A tyrosine at the end of a helix, followed directly by a second tyrosine in the adjoining loop, marks the site considered here on the pyocin-S1 immunity protein of Pseudomonas aeruginosa. The loop continues through acidic residues, while a neighboring helix presents glutamates and a patch of aliphatic side chains.

The target sequence is: MKSKISEYTEKEFLEFVEDIYTNNKKKFPTEESHIQAVLEFKKLTEHPSGSDLLYYPNENREDSPAGVVKEVKEWRASKGLPGFKAG

The binder is an antibody Fv, and its starting sequence is: VH: QVQLQQSGPRLVRPSQTLSLTCAISGDSVSSRRSRWSWIRQSPSRGLEWLGRTYYRNRWYNDYAVSVKSRITVNPDTSRNQFTLQLNSVTPEDTALYYCARKISGLGFGAFDYWGQGTLVTVSS VL: QSALTQPASVSGSPGQSITISCTGTSSDVGSLLFVSWYQQHPDKAPKVLLYDDNKRPSGVSSRFSGSKSGNTASLTISGLQAEDQADYHCSSLRRLTSWVFGGGTKLTVL

Backbone model:
Amino acid sequence: MKSKISEYTEKEFLEFVEDIYTNNKKKFPTEESHIQAVLEFKKLTEHPSGSDLLYYPNENREDSPAGVVKEVKEWRASKGLPGFKAG
Amino acid sequence: QVQLQQSGPRLVRPSQTLSLTCAISGDSVSSRRSRWSWIRQSPSRGLEWLGRTYYRNRWYNDYAVSVKSRITVNPDTSRNQFTLQLNSVTPEDTALYYCARKISGLGFGAFDYWGQGTLVTVSS
Amino acid sequence: QSALTQPASVSGSPGQSITISCTGTSSDVGSLLFVSWYQQHPDKAPKVLLYDDNKRPSGVSSRFSGSKSGNTASLTISGLQAEDQADYHCSSLRRLTSWVFGGGTKLTVL
């Protein structure tokens, strides 16, 4: 069970974001569990845009899970925050 | 500053289609940051979200289960507006109808601009 | 029937604090998520006071505050003023694309 973004490899975090994007029913069998995943994304990234990264993507980047992960990675680096685990 | 101006008939007969229009100024109906909803209010049911339209990478619609079989919400980019059509109305559809905007940065459940409201009566 | 229960009315005197509750009423609503609160004066459209349980948009007085515990959310208005007399509505996210509202609370300032 991971509580910080630095406990994820970039690949693991991308898979998490893909599961949210596609509403993977094996991972999120209920609407509540899907919403809780969105809340966890907000908590892990600490990004000021929060869930907007998922639902209101900036025009300047790809509307995709990879685009989300890239924005999170670059924003955290720009703030000197820990990145993903090597992996 | 965003303004939403509603128009449409205030009296509709049972079994007919209720049609309302919401004209937008200060924002674009096709803005990727905005979601455009219809919400109605009655003494017996209070506020009730009906549905929305919005542009992301294409046009999307979401509708409340209670009206999903009868509702259509359409954008009109040339006039910068969006419409509500509610088919097969009954007196239970009598309500004060609002259009409303949800914008990025206000979370999931915040509607920051509302139209002035249109009281629609469904009666013979 | 509202999926969220609010008291029909509350009252208070100028300068007092009052609290309006909002409670989920069925198992399919469960815990309240991303609660927002709206103020509605007579013959006016609702105006957002709080979002994400307790956050205020720019321009909303700090006299309005929110909290949530389990399936109950609360709006607190401190330093009650005459212009606070209005209807107050809560809402909760039910799905990522759906909202439910409470039945509304009429606040009277005596």

All structures described here are predicted, and every outcome is computed from those models rather than measured. Binder residues carry the prefix HC (heavy chain) or LC (light chain) and are numbered sequentially along each chain, not by an antibody scheme. At the start, the heavy chain mainly faces the target's Tyr55, Tyr56 and acidic loop, and the light chain faces the helix that includes target Glu31 and Leu39. Each mutant is made from the running best and compared with it.

The first mutant combines HC Arg56 to Lys with HC Lys102 to Gly. The arginine, in CDR-H2, hydrogen-bonds to target Tyr21 and the Leu54 backbone, lies against Tyr55 and Pro57, and forms a salt bridge with Asp63. HC Lys102, in CDR-H3, hydrogen-bonds to target Tyr56. Predicted affinity falls sharply. The complex cannot be modelled reliably, and the loss cannot be assigned to either edit alone.

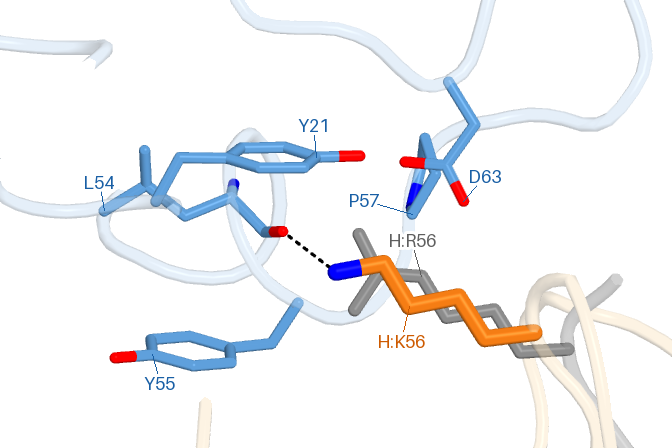
HC Arg56 to Lys, with the old side chain in gray, the new one in orange, and target Tyr21, Leu54, Tyr55, Pro57 and Asp63 in blue. These views use one predicted model apiece and draw its polar contacts as dashes; the text goes by what most predictions agree on, which may be fewer bonds.

HC Arg32 to Gly removes a CDR-H1 side chain that rests against target Glu59. This edit is expected to hurt severely, and again no dependable binding geometry emerges. Glycine may loosen the loop, besides removing a positive charge near an acidic surface.

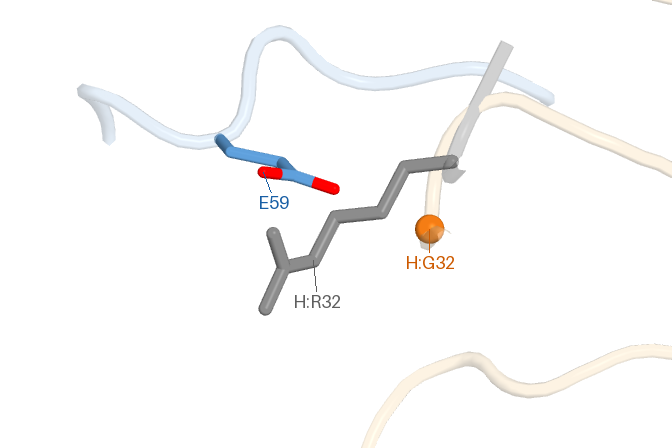
HC Arg32 to Gly, beside target Glu59.

The next mutant pairs HC Arg32 to Lys, at the same Glu59 contact, with HC Ile103 to Thr, at a CDR-H3 position that only grazes target Tyr56. Predicted binding is essentially unchanged, and the starting design remains the running best. The lysine finds no stable partner, and the threonine stays peripheral. Set beside the glycine result, this suggests that charge or loop conformation matters more at HC position 32 than the specific contact.

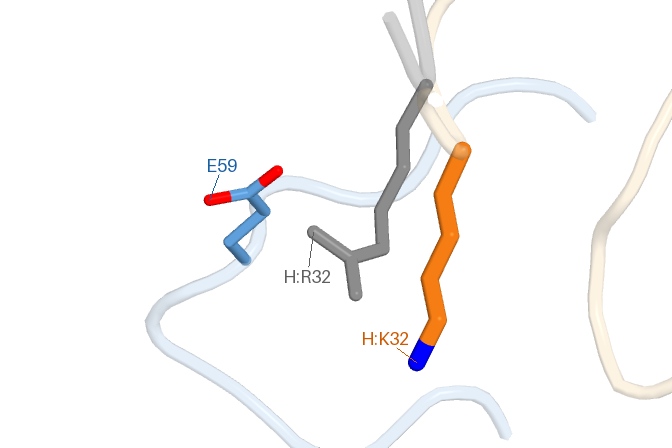
HC Arg32 to Lys, beside target Glu59.

HC Ser104 to Ala is tested with LC Leu33 to Tyr. The serine, in CDR-H3, sits against target Tyr56, and the leucine, in CDR-L1, against target Ile35. The pair is predicted to improve binding and becomes the running best. The alanine keeps the Tyr56 contact, while the tyrosine retains Ile35 and adds hydrogen bonds to target Glu31 and Glu32. A ring tipped with a hydroxyl plausibly suits this partly nonpolar, partly acidic helix, although this mutant does not separate the two edits.

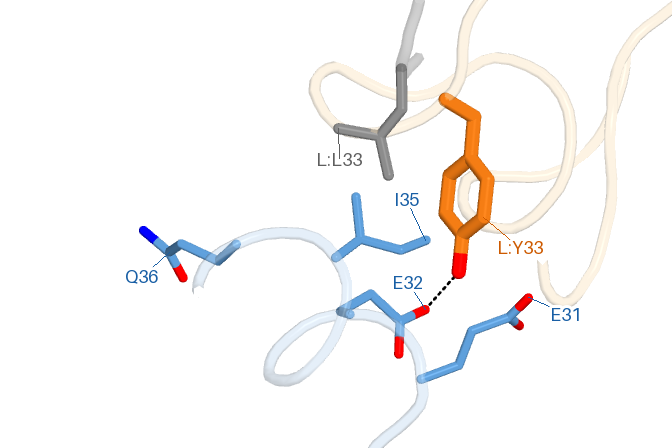
LC Leu33 to Tyr, with target Glu31, Glu32, Ile35 and Gln36.

On that background, HC Arg56 to Lys is combined with HC Phe108 to Leu. The arginine holds its original network, and the phenylalanine, in CDR-H3, now touches target Leu39 and Ser51. The combination is computed to be unfavorable and is set aside. Lysine preserves the Asp63 salt bridge and the Leu54 backbone bond but loses Tyr21 and Tyr55, while leucine meets target Ser51 and Tyr55. Lysine may be an imperfect fit among the arginine's partners, but either edit could be responsible.

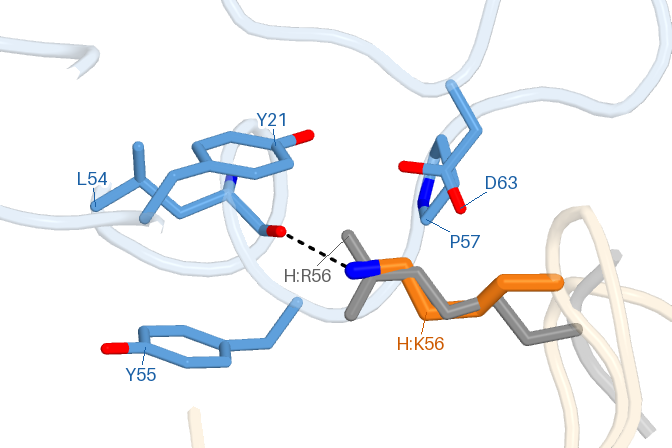
HC Arg56 to Lys, among target Tyr21, Leu54, Tyr55, Pro57 and Asp63.

Another mutant carries HC Asn57 to Arg and LC Trp99 to Val. The CDR-H2 asparagine hydrogen-bonds to target Asp63, whereas the CDR-L3 tryptophan has no persistent contact with the target. Predicted affinity holds level, so neither edit is kept. The new arginine forms a salt bridge with Asp63 and bonds to its backbone, but contacts elsewhere lapse, including the bond from HC Lys102 to target Tyr56. Gains and losses may cancel.

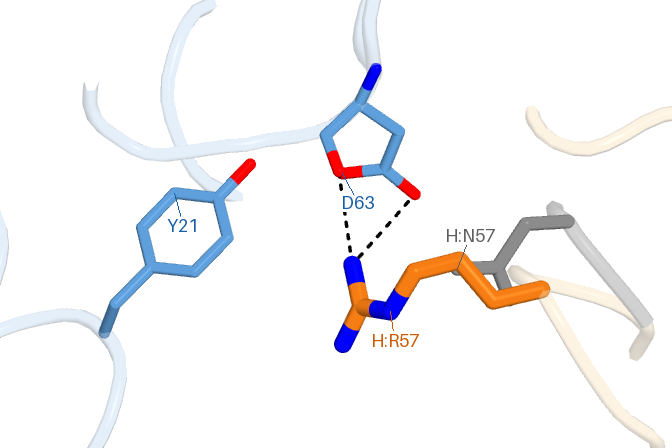
HC Asn57 to Arg, near target Tyr21 and Asp63.

HC Phe108 to Ala removes the ring that touches target Leu39 and Ser51. The edit is computed to be roughly neutral, and the running best stands. Alanine makes no lasting contact, which suggests that the phenylalanine brings little net benefit despite its size.

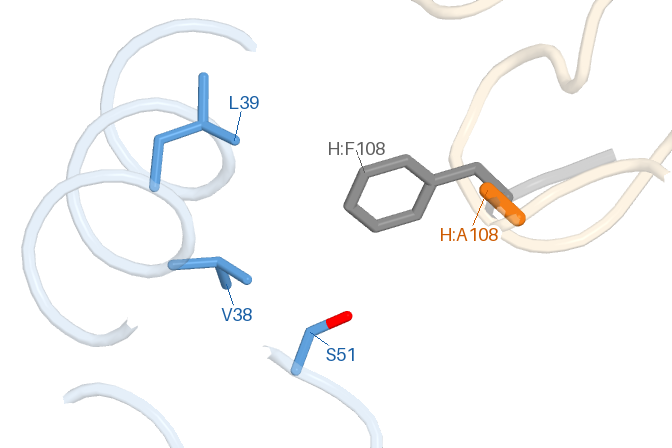
HC Phe108 to Ala, with target Val38, Leu39 and Ser51.

HC Phe108 to Leu then replaces the same ring, this time alongside LC Leu96 to Ile, at a CDR-L3 position that lies against target Ile35. Predicted affinity rises greatly, and both edits are carried forward. HC Leu108 settles against target Ser51 and Tyr55, and LC Ile96 reaches His34, Ile35, Val38 and Tyr55. LC Tyr33 also extends its contacts to target Gln36 and Leu39. The two aliphatic side chains appear to fit jointly around Tyr55, though their separate shares are not resolved here.

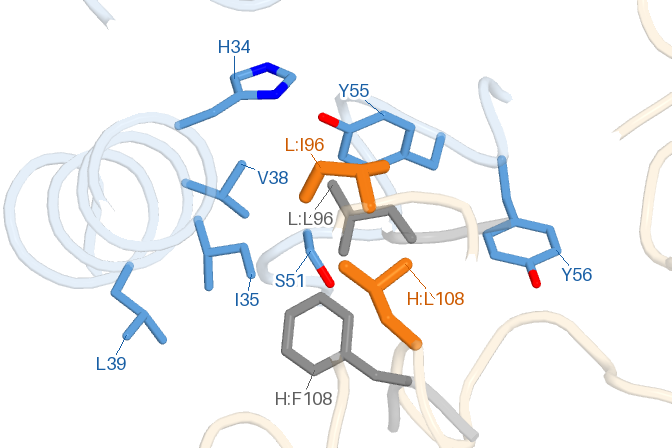
LC Leu96 to Ile and HC Phe108 to Leu, with target His34, Ile35, Val38, Leu39, Ser51, Tyr55 and Tyr56.

HC Lys102 to Met comes with LC Arg94 to Leu. In the running best, the lysine only brushes target Tyr56, and the CDR-L3 arginine is similarly marginal to target Glu31 and Ile35. The mutant is expected to make little difference and is not retained. Both replacements remain at the fringe, so neither charge seems essential.

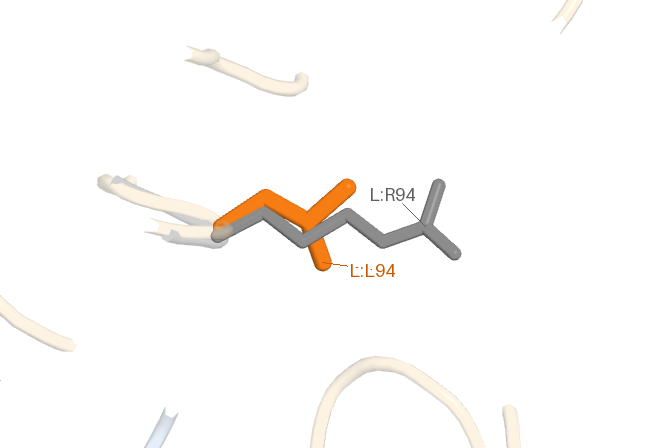
LC Arg94 to Leu, with no target residue near enough to be drawn.

HC Leu108 to Phe returns the ring to a position where leucine contacts target Ser51 and Tyr55. This single edit is predicted to impair binding severely. Phenylalanine lies against target Val38 instead, and LC Tyr33 loses its hydrogen bonds to Glu32 and Gln36. Leucine therefore matters in its own right when LC Ile96 is present, perhaps because the larger, rigid ring disturbs how the light chain seats.

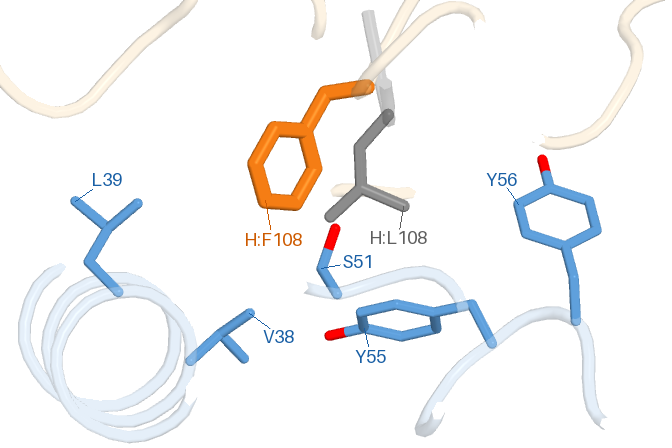
HC Leu108 to Phe, with target Val38, Leu39, Ser51, Tyr55 and Tyr56.

HC Ala104 to Leu is paired with LC Ile96 to Leu. The alanine abuts target Tyr56, and the isoleucine spans target His34, Ile35, Val38 and Tyr55. Together the edits are computed to be strongly unfavorable, leaving no trustworthy model of the contacts. Crowding at Tyr56 and loss of the isoleucine's fit are both possible causes.

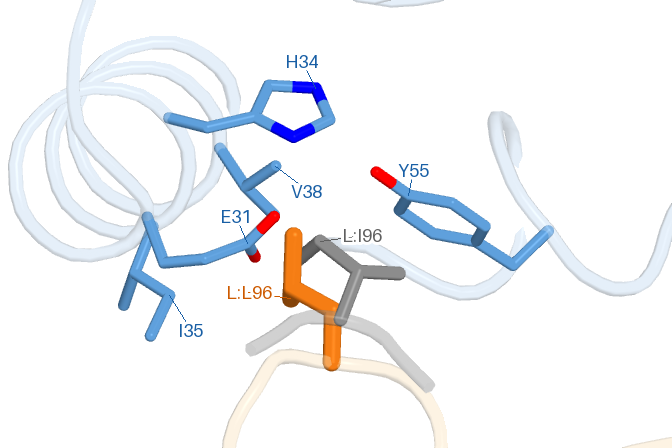
LC Ile96 to Leu, with target Glu31, His34, Ile35, Val38 and Tyr55.

LC Tyr33 to Leu replaces a side chain that hydrogen-bonds to target Glu32 and Gln36 and also covers Ile35 and Leu39. Predicted affinity falls. The leucine does not engage the target consistently, and although neighboring LC Leu32 takes up some of the packing, it has no hydroxyl to offer. The result supports a contribution from the tyrosine itself, probably through both its reach and its hydrogen bonds.

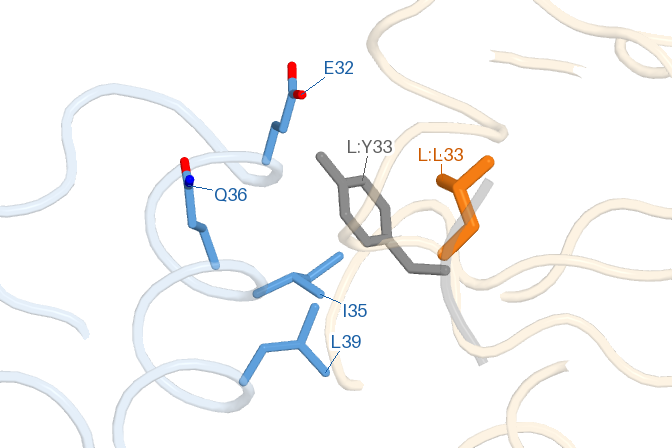
LC Tyr33 to Leu, facing target Glu32, Ile35, Gln36 and Leu39.

HC Ala104 to Tyr places an aromatic ring where a methyl group meets target Tyr56. The edit is expected to hurt greatly. Tyrosine touches target Asp52 as well as Tyr56, but HC Arg56 loses contact with Tyr55, and LC Phe34 with Ile35 and Lys42. A bulky residue here probably shifts the binder on the target, a reading consistent with the tolerance of serine and alanine and with the mutant containing HC Leu104.

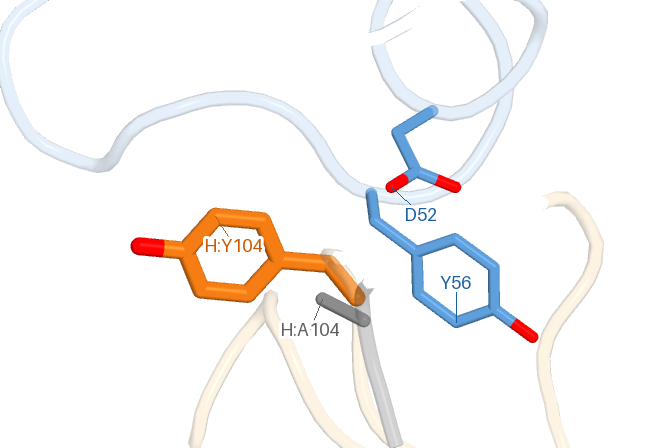
HC Ala104 to Tyr, beside target Asp52 and Tyr56.

HC Arg56 to Val is combined with HC Ile103 to Val. The arginine engages target Tyr21, Leu54, Tyr55, Pro57 and Asp63, while the isoleucine scarcely reaches Tyr56. Predicted binding stays about the same, and the running best is unchanged. HC Val56 rests against Pro57 and Asp63 without the former polar bonds, while HC Arg32 gains hydrogen bonds to the backbone of target Asn58 and Glu59, which may compensate. The arginine's network thus seems replaceable, and the contacts do not explain why the mutants with lysine here fare worse.

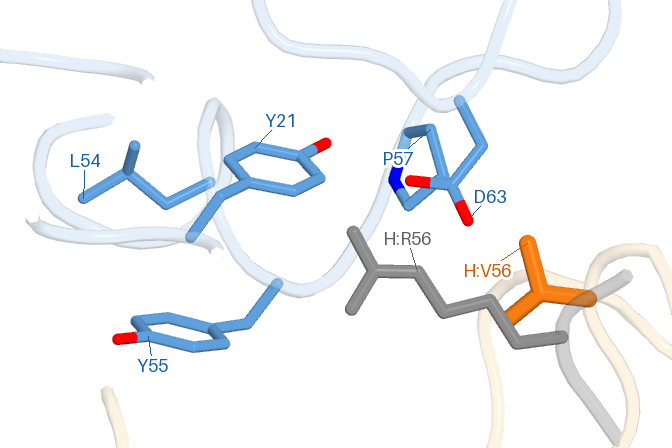
HC Arg56 to Val, among target Tyr21, Leu54, Tyr55, Pro57 and Asp63.

LC Arg95 to Ser shortens a CDR-L3 side chain that lies against target Glu31. The edit is predicted to improve binding and joins the running best. Serine keeps the same contact, so the contacts offer no explanation. One possibility is that a long, flexible arginine is costly to accommodate when it forms no steady salt bridge.

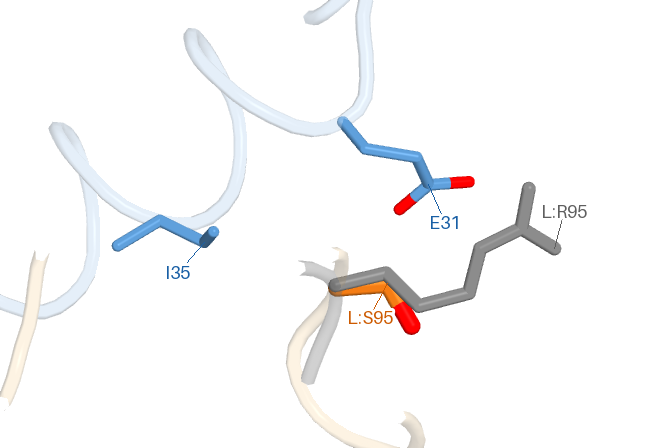
LC Arg95 to Ser, near target Glu31 and Ile35.

This mutant is the best overall, with a confidently modelled interface and predicted binding far better than that of the start. It carries HC Ser104 to Ala, HC Phe108 to Leu, LC Leu33 to Tyr, LC Arg95 to Ser and LC Leu96 to Ile.

Its sequence is: VH: QVQLQQSGPRLVRPSQTLSLTCAISGDSVSSRRSRWSWIRQSPSRGLEWLGRTYYRNRWYNDYAVSVKSRITVNPDTSRNQFTLQLNSVTPEDTALYYCARKIAGLGLGAFDYWGQGTLVTVSS VL: QSALTQPASVSGSPGQSITISCTGTSSDVGSLYFVSWYQQHPDKAPKVLLYDDNKRPSGVSSRFSGSKSGNTASLTISGLQAEDQADYHCSSLRSITSWVFGGGTKLTVL

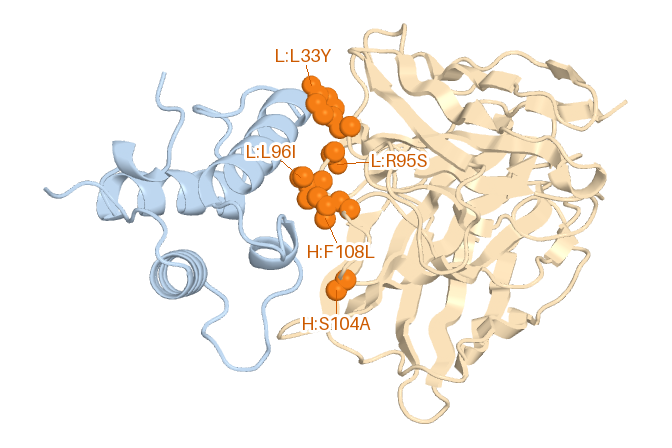
The whole final complex, with the target in pale blue, the binder in pale orange, and side chains that differ from the start as orange spheres.

Against this target, the predictions favor closely fitted aliphatic side chains around Tyr55 and the adjacent helix, with leucine at HC position 108 accompanied by isoleucine at LC position 96. They favor tyrosine at LC position 33, where it covers target Ile35 and Leu39 while bonding to Glu32 and Gln36, and small residues at HC position 104 and LC position 95. Along the acidic loop, HC Arg32 pairs with target Glu59, and HC Arg56 and HC Asn57 with Asp63, although each tolerates a substitution in at least one mutant. HC Arg35 and HC Gly105 bond to the target's Tyr55 backbone and to Asp52, respectively, but remain untested.

The predictions disfavor glycine at HC position 32, bulk at HC position 104, leucine at LC position 33, and phenylalanine at HC position 108 alongside LC Ile96. Lysine at HC position 56 is suspect, though never tested alone. Despite the acidity of the site, the computed gains appear to come from shape and well-placed hydrogen bonds rather than from added positive charge.